# Designing a nanobody against archaeal TusB

The target is TusB, a subunit of an archaeal sulfurtransferase complex. The site is mainly a hydrophobic helix face that ends in a glutamate and runs through a short loop into a β-strand.

Target sequence: MSTLFVIGRPLETETVLATMEGLVAKGEEVHVIFVQGGVVNAADEKLMRRMSFASSLSCLDADAEVIDGVKRVDYLGWVRLIEECEKMVSWT

Starting nanobody (VHH): EVQLAESGGGLVEPGGSLRLSCAASGRTSSIYYTGWGRQAPGKQRELVATILGGVLIVYVDSVKGRFTISRDNAKNTVYLQMNSLKPEDTAVYYCNAYEEVEEGIYEQSWGQGTQVTVSS

Predicted structure:
């Protein structure tokens, strides 16, 4: 089971992170893409280390400054993630 | 829950055309994303074309300029017009959709597939 989290704003609450961790604890894959206002998360070193449980971390911005381990993707990359995952959660 | 049915596949010569249809039934009012993928024998399924959020159309490079995705909302049907077909396009074509099942939570459904064979 795989879930794509589409994050469109700064992650300021434990709720979304706890949900992601709960899925991983059940043996599910969690993939995350930062879009729009959520791109700022990809430059937050502490947050990205906290999210190392994710199977992938991506940022929809070709020019964004991102922490090592976060992949910059274009719209084709986003659609590939959408197609590859069984579920999607929007936090925008 | 949404069910998807593909049709329109067949055998065609290189350079020919086919039009695929994907009819959605069931709870279709919450469909957010629709697209097409394809899987050739012995290969992984790959992206072909997508309509994201009803307006953003994305194609994989190998089909740009040859394939056109479109949607008829009144019929809950998504189409893939495939022109200038090549032997490399031979595959089972699947449509997919994401249905909103709870606020902000979407589940993906795939159809059963339709065979496209491009051969001289």
């Amino acid at each position: 089971m795989s879930t794509l989290f589409v994050i469109g704003r700064p992650l300021e609450t434990e709720t979304v992170l706890a949900t992601m961790e709960g899925l991983v604890a059940k043996g599910e894959e969690v993939h995350v893409i930062f879009v729009q206002g959520g791109v700022v998360n990809a430059a937050d070193e502490k947050l990205m280390r906290r999210m190392s449980f994710a199977s992938s971390l991506s940022c929809l911005d070709a020019d964004a400054e991102v922490i090592d381990g976060v992949k910059r993707v274009d719209y084709l990359g986003w659609v590939r993630l959408i197609e590859e995952c069984e579920k999607m959660v929007s936090w925008t | 829950e949404v069910q998807l049915a593909e049709s329109g596949g067949g055998l065609v010569e290189p350079g020919g055309s086919l039009r695929l249809s994907c009819a959605a039934s069931g709870r279709t009012s919450s469909i957010y994303y629709t697209g097409w993928g394809r899987q050739a024998p012995g290969k992984q399924r790959e992206l072909v074309a997508t309509i994201l959020g009803g307006v953003l159309i994305v194609y994989v490079d190998s089909v740009k300029g040859r394939f056109t995705i479109s949607r008829d909302n009144a019929k809950n049907t998504v189409y893939l017009q495939m022109n200038s077909l090549k032997p490399e396009d031979t595959a089972v074509y699947y449509c997919n959709a994401y249905e909103e099942v709870e606020e902000g939570i979407y589940e993906q459904s795939w159809g059963q597939g339709t065979q496209v064979t491009v051969s001289s």

Numbering is sequential along each chain, not by an antibody scheme. TusB's helix presents Tyr75, Leu76, Trp78, Val79, Ile82 and Glu83, its loop Cys85 and Glu86, and its strand Lys87 to Ser90. All structures and outcomes here come from computation, not from experiment. Each mutant is made from the incumbent, the best nanobody so far.

## 1. p.Leu52Thr + p.Tyr98Asp

Leu52 in CDR2 rests on target Trp78 and Ile82. Tyr98 in CDR3 lies against target Ile82, Lys87 and Met88 and hydrogen-bonds to the backbone of Ile82 and Cys85. Computed binding goes down sharply. No reliable pose emerges, but small polar side chains probably leave this hydrophobic surface uncovered.

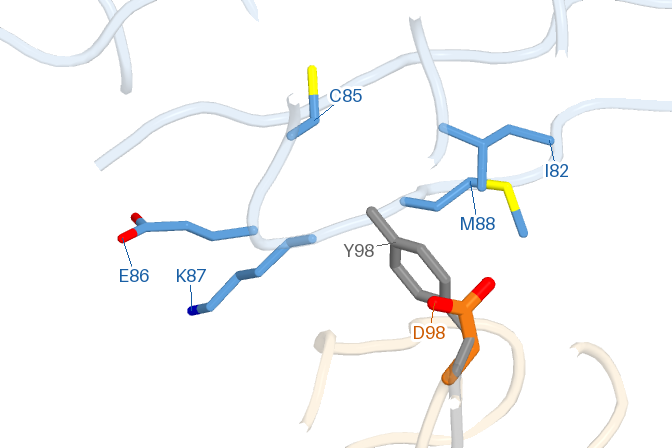
p.Tyr98Asp overlaid on the earlier pose, with the old side chain gray, the new one orange and target residues, including Ile82 and Met88, blue. Dashes in these pictures mark polar contacts in a single prediction; some don't hold up in repeat predictions, and the text doesn't count them.

## 2. p.Leu56Val + p.Tyr98Asn + p.Gly104His + p.Tyr106Val

Leu56 touches target Tyr75, and Tyr98 bridges helix and strand. Gly104 and Tyr106 in CDR3 pair backbone to backbone with target Ser90 and Met88, respectively. This mutant is expected to be a weaker binder. It cannot be placed with confidence, so the loss of aromatic bulk is only a possible cause.

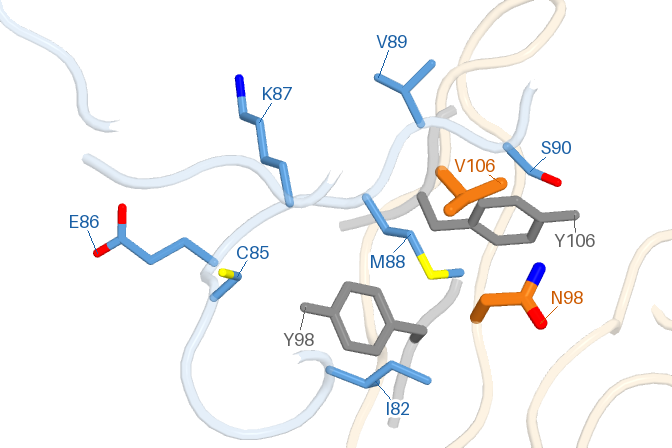
p.Tyr98Asn and p.Tyr106Val near target Ile82, Lys87 and Met88.

## 3. p.Gly54Glu + p.Gln108Arg

Gly54 in CDR2 has no lasting target contact. Gln108 in CDR3 hydrogen-bonds to the backbone of target Glu83, Cys85 and Glu86. The modelled interface improves, and both mutations are kept.

Arg108 adds a salt bridge to target Glu83 and a hydrogen bond to the Ile82 backbone, while binder Tyr33 and Asn96 gain hydrogen bonds to that glutamate. A cation plausibly suits this acidic helix end and its exposed carbonyls. Glu54 makes no persistent contact, though its effect is not isolated.

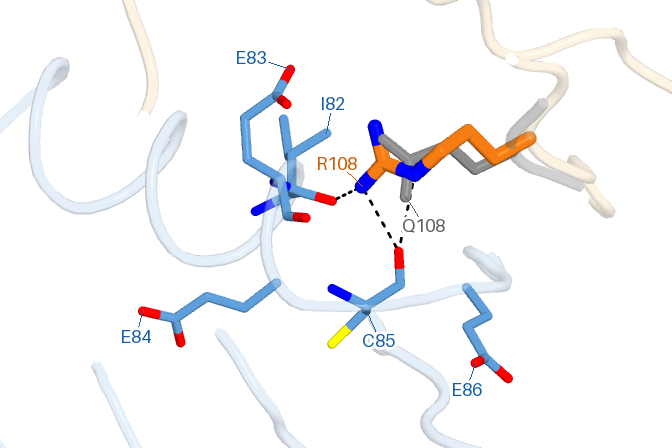
p.Gln108Arg beside target Ile82, Glu83 and Cys85.

## 4. p.Thr50Leu + p.Arg108Tyr

Thr50 in CDR2 sits against target Val79, and Arg108 holds the helix end. The modelled interface deteriorates badly, leaving no trustworthy pose. Leucine may crowd the helix, and tyrosine cannot form the salt bridge.

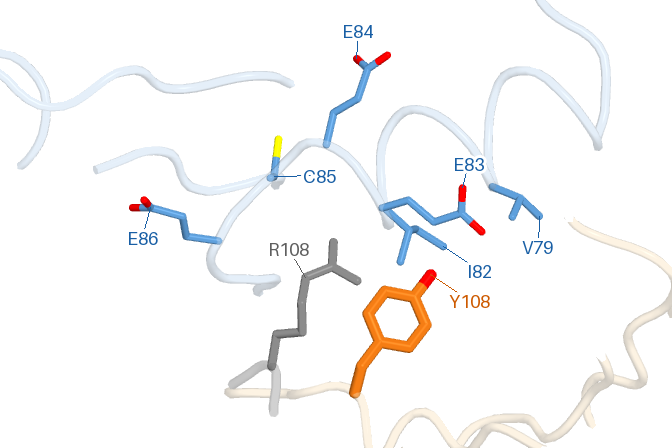
p.Arg108Tyr near target Ile82 and Glu83.

## 5. p.Tyr32Phe + p.Tyr106Phe

Tyr32 in CDR1 and Tyr106 both lean on target Met88. Computed binding is essentially unchanged, and the incumbent stays. The phenylalanines keep the same contacts, suggesting that the hydroxyls add little beside this nonpolar methionine.

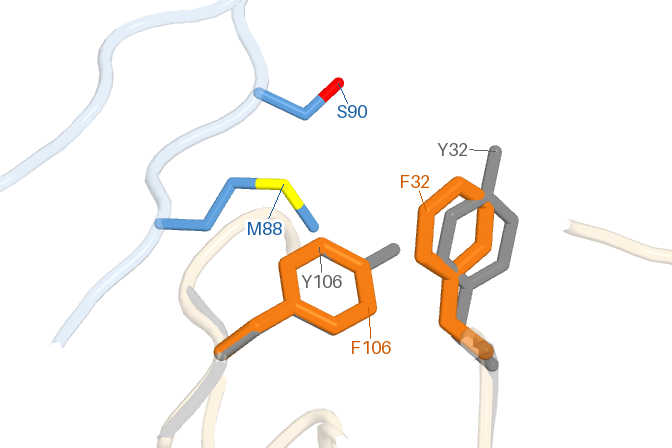
p.Tyr32Phe and p.Tyr106Phe with target Met88 and Ser90.

## 6. p.Tyr98His + p.Arg108Ser

Tyr98 and Arg108 both hydrogen-bond to the target backbone at Ile82 and Cys85. The result is expected to be a much weaker binder. His98 reaches only target Ile82, Ser108 keeps only its backbone pairing with target Glu86, and binder Asn96 loses its hydrogen bond. Both replacements seem too short to span the junction of helix and strand.

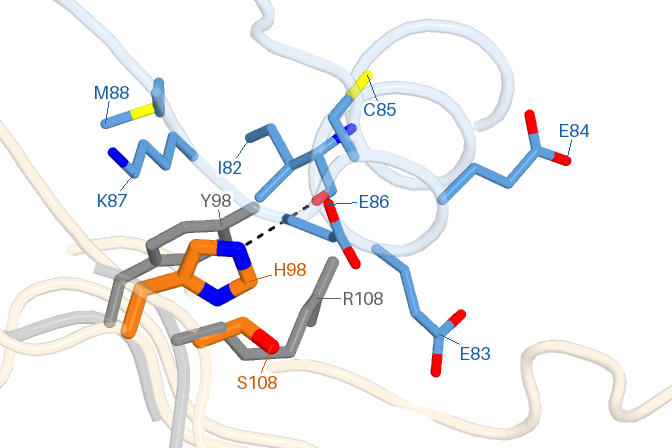
p.Tyr98His and p.Arg108Ser along target Ile82 to Met88.

## 7. p.Tyr33Phe + p.Tyr106Gln

Tyr33 in CDR1 covers target Val79 and Ile82 and hydrogen-bonds to Glu83, while Tyr106 lies on target Met88. Computed binding goes down steeply, with no dependable pose. Losing either the hydroxyl at 33 or the ring at 106 could be responsible.

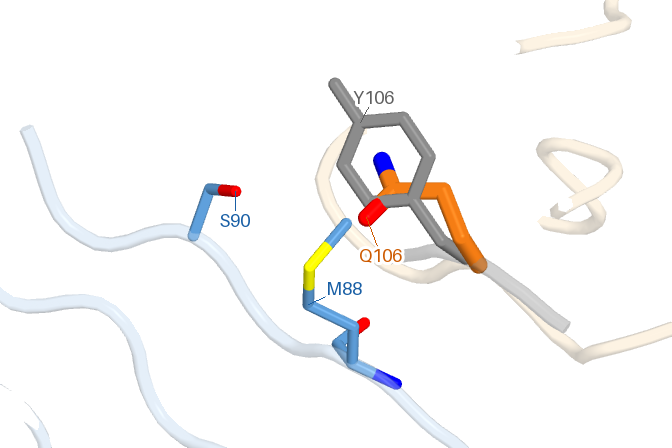
p.Tyr106Gln beside target Met88 and Ser90.

## 8. p.Gly104Asn + p.Arg108Gln

Gly104 pairs with the backbone of target Ser90, and Arg108 forms the salt bridge to target Glu83. The modelled interface holds about level, and neither mutation is kept.

Asn104 preserves the pairing and adds packing there. The salt bridge goes, as do the hydrogen bonds from binder Tyr33 and Asn96, but binder Trp110 regains contact with the glutamate. Either the new packing compensates, or the charge matters less than mutant 3 suggests.

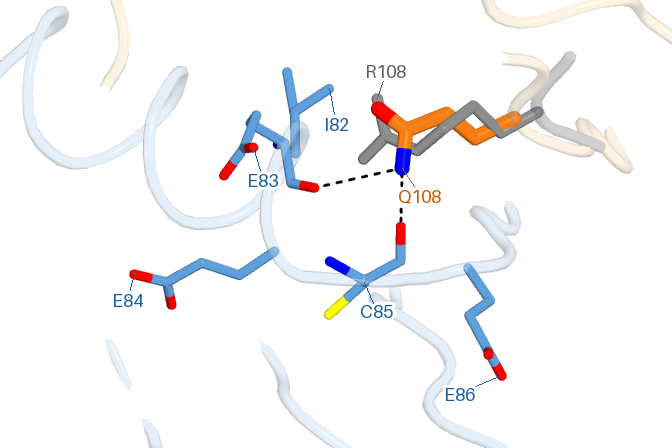
p.Arg108Gln with target Glu83, Cys85 and Glu86.

## 9. p.Tyr32Phe + p.Ile57Thr + p.Tyr59Phe + p.Tyr98Trp

Tyr32 touches target Met88, Ile57 has no stable contact, and Tyr59 grazes target Leu76. Tyr98 hydrogen-bonds to the helix end. Computed binding goes up, and all four mutations enter the incumbent.

Trp98 gives up those hydrogen bonds but still lies across target Ile82, Glu86, Lys87 and Met88. Binder Val58 picks up target Tyr75, while binder Arg108 loses its backbone pairing. The broader indole may fill the junction better, though no mutant tests it alone.

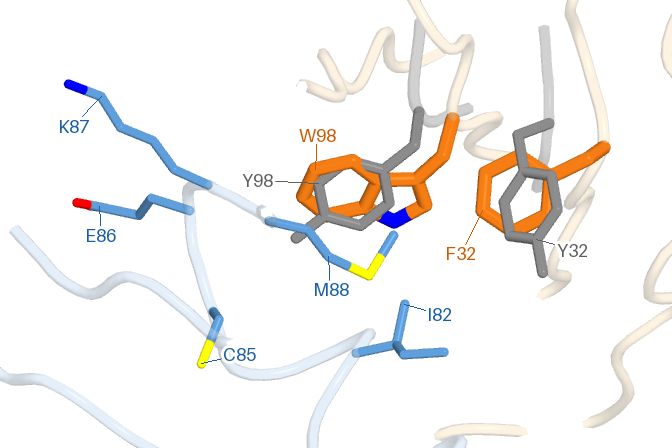
p.Tyr98Trp and p.Tyr32Phe near target Ile82, Lys87 and Met88.

## 10. p.Leu56Asn + p.Asn96Phe + p.Ile105Thr + p.Tyr106Asn

Leu56 meets target Tyr75, and Asn96 hydrogen-bonds to target Glu83. Ile105 brushes target Met88, while Tyr106 engages target Met88 and Ser90. Here the modelled interface deteriorates severely, and the pose is uncertain. Polar replacements probably weaken the packing at both ends of the site, and Phe96 cannot supply the side-chain hydrogen bond.

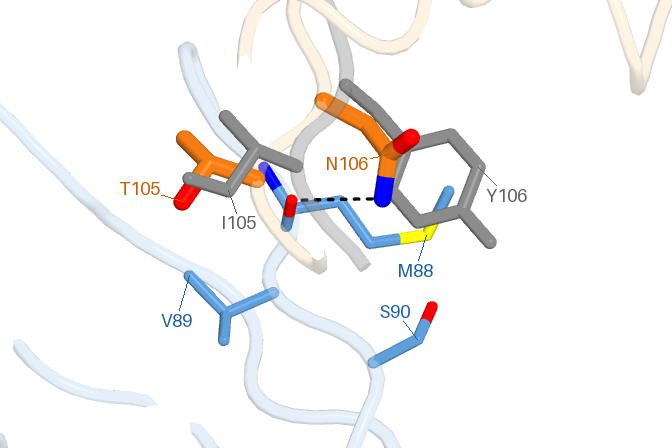
p.Ile105Thr and p.Tyr106Asn along target Met88 to Ser90.

## 11. p.Tyr33Thr + p.Glu99Asp

Tyr33 contacts target Val79, Ile82 and Glu83, whereas Glu99 in CDR3 has no regular partner on TusB. This mutant is expected to be a stronger binder and becomes the incumbent.

Thr33 only skims target Ile82, Asp99 remains unengaged, and binder Asn96 loses its hydrogen bond. However, binder Phe32 now reaches target Trp78, and binder Ile105 and Glu107 settle against target Lys87. A smaller residue at 33 may let other side chains approach. Its hydroxyl looks dispensable, which points tentatively to Gln106 as the problem in mutant 7.

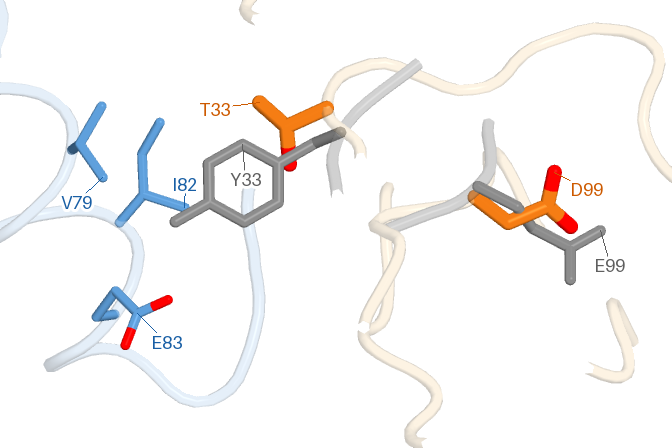
p.Tyr33Thr and p.Glu99Asp with target Val79, Ile82 and Glu83.

## 12. p.Phe32Val + p.Arg108Thr

Phe32 spans target Trp78 and Met88, and Arg108 hydrogen-bonds to the backbone of target Glu83. Computed binding goes down by a wide margin. Neither replacement stays in contact, presumably for lack of reach. New hydrogen bonds from binder Asn96 and Trp98 to the glutamate do not make up the loss.

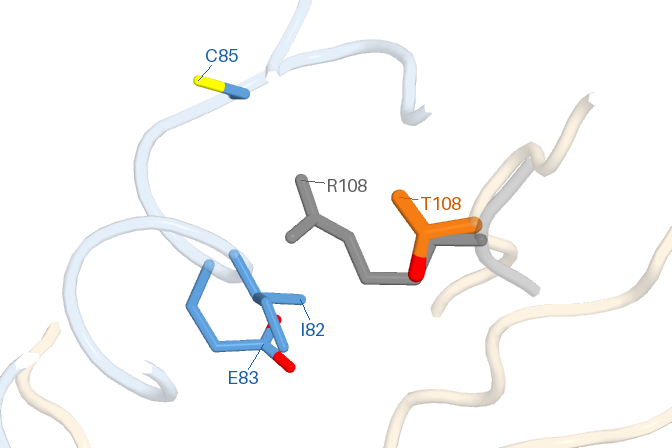
p.Arg108Thr near target Ile82, Glu83 and Cys85.

## 13. p.Gly53Leu + p.Leu56Ile

In CDR2, Gly53 makes no sustained contact and Leu56 rests on target Tyr75. The modelled interface improves, so both mutations carry forward.

Leu53 now lies against target Trp78, Ile56 keeps its predecessor's contact, and binder Phe32 extends to target Val6 and Ile82. Burying more of the hydrophobic patch around the tryptophan is the likely benefit.

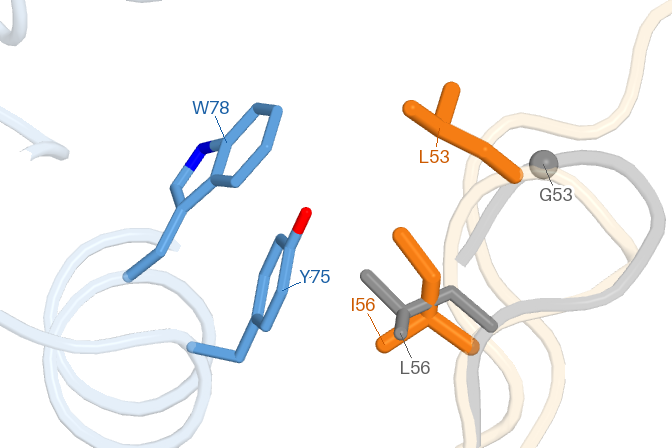
p.Gly53Leu and p.Leu56Ile beside target Tyr75 and Trp78.

## 14. p.Leu52Arg + p.Trp98Ser

Leu52 contacts target Tyr75 and Trp78, and Trp98 covers target Ile82 and Cys85 to Met88. A far weaker binder is expected, and no convincing pose is found. A charge in the aromatic patch and a cavity at the junction could each be costly.

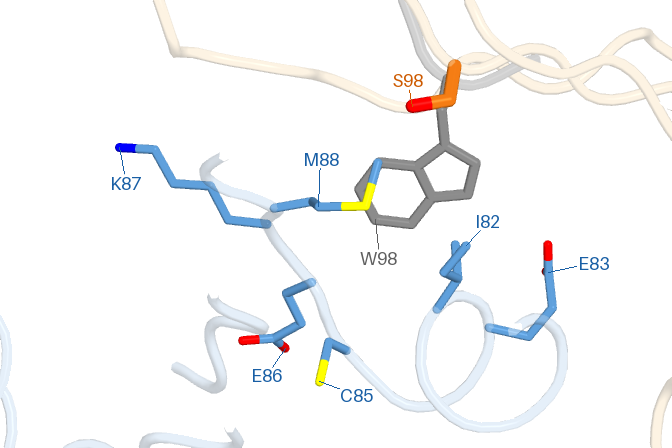
p.Trp98Ser overlaid on the earlier pose, near target Ile82, Lys87 and Met88.

## 15. p.Asn96Glu + p.Tyr106Leu

Asn96 just reaches target Glu83, and Tyr106 meets target Met88 through packing and backbone pairing. The modelled interface deteriorates markedly. Leu106 retains both kinds of contact, but Glu96 puts a negative charge beside the target's glutamate, and binder Phe32 loses target Val6 and Ile82. Repulsion is the likeliest cause, although the missing ring may contribute.

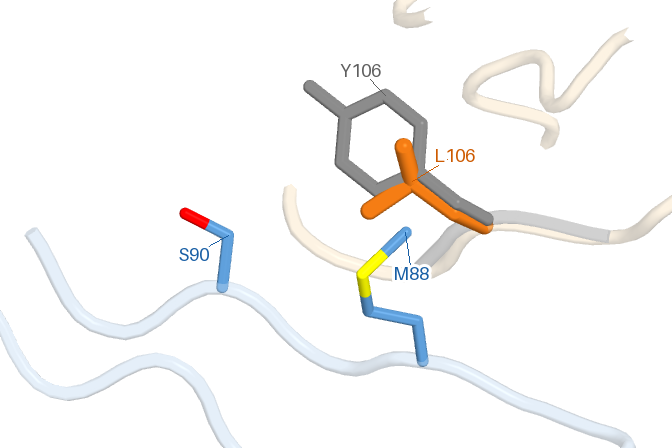
p.Tyr106Leu with target Met88 and Ser90.

## 16. p.Phe32Gln + p.Phe59Trp

Phe32 nestles among target Val6, Trp78, Ile82 and Met88, while Phe59 hardly reaches target Leu76. Computed binding goes down heavily. Gln32 holds none of those contacts and Trp59 stays peripheral, so swapping a ring for an amide in this nonpolar pocket is the main suspect.

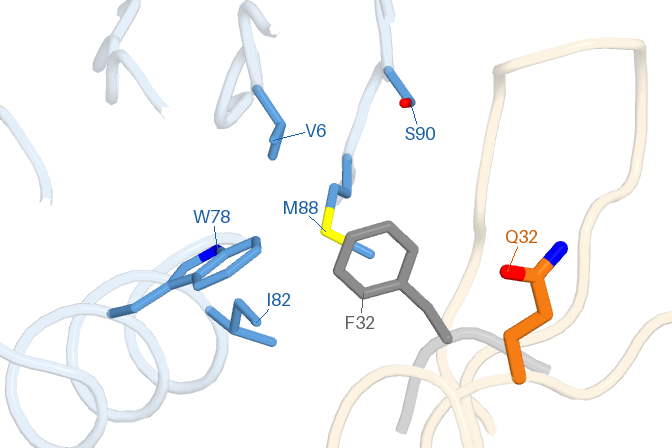
p.Phe32Gln with target Val6, Trp78, Ile82 and Met88.

## 17. p.Trp98Tyr + p.Asp99Ser

Trp98 covers the junction from target Ile82 to Met88, and Asp99 has no consistent contact. The mutant is expected to be a much weaker binder and is set aside.

Tyr98 recovers its hydrogen bonds to the target backbone but lacks the packing against Cys85, and binder Phe32 loses target Ile82. These small shifts do not explain so large a drop, and Asp99 may matter indirectly through loop shape.

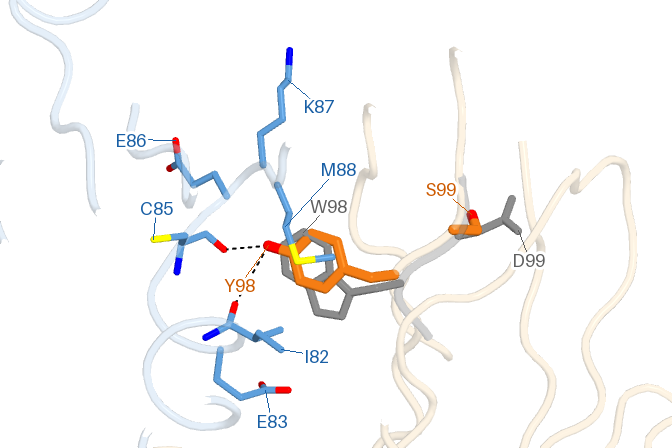
p.Trp98Tyr and p.Asp99Ser near target Ile82, Cys85 and Met88.

## The resulting design and what TusB wants

The best design overall is mutant 13: EVQLAESGGGLVEPGGSLRLSCAASGRTSSIFTTGWGRQAPGKQRELVATILLEVITVFVDSVKGRFTISRDNAKNTVYLQMNSLKPEDTAVYYCNAWDEVEEGIYERSWGQGTQVTVSS

It carries p.Tyr32Phe + p.Tyr33Thr + p.Gly53Leu + p.Gly54Glu + p.Leu56Ile + p.Ile57Thr + p.Tyr59Phe + p.Tyr98Trp + p.Glu99Asp + p.Gln108Arg. Its interface is modelled with confidence, and it is expected to be a far stronger binder than the starting nanobody.

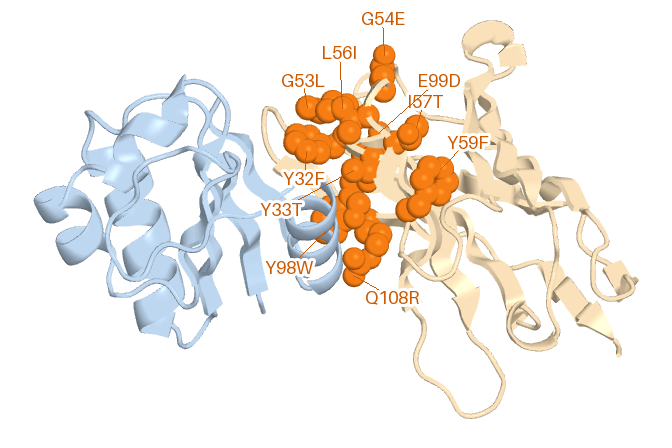
The final complex, with TusB pale blue, the nanobody pale orange and side chains that differ from the start as orange spheres.

Because the mutations come in groups, preferences at single positions are inferences. The predictions favor aromatic anchors on the binder: Phe32 in the pocket of target Val6, Trp78, Ile82 and Met88, and Trp98 across the junction of helix and strand. They favor aliphatic side chains at binder 52, 53, 56 and 58 over the hydrophobic helix face, with compact threonines at 33 and 50. Binder 104 and 106 pair with the target strand through their backbones, and either tyrosine or phenylalanine suits 106. Position 108 calls for a long hydrogen-bond donor at the helix end, either arginine or, in one background, glutamine.

The predictions disfavor small or polar replacements for the rings at binder 32, 98 and 106, polarity or charge at 52, short side chains at 108, and an acid at 96 facing target Glu83.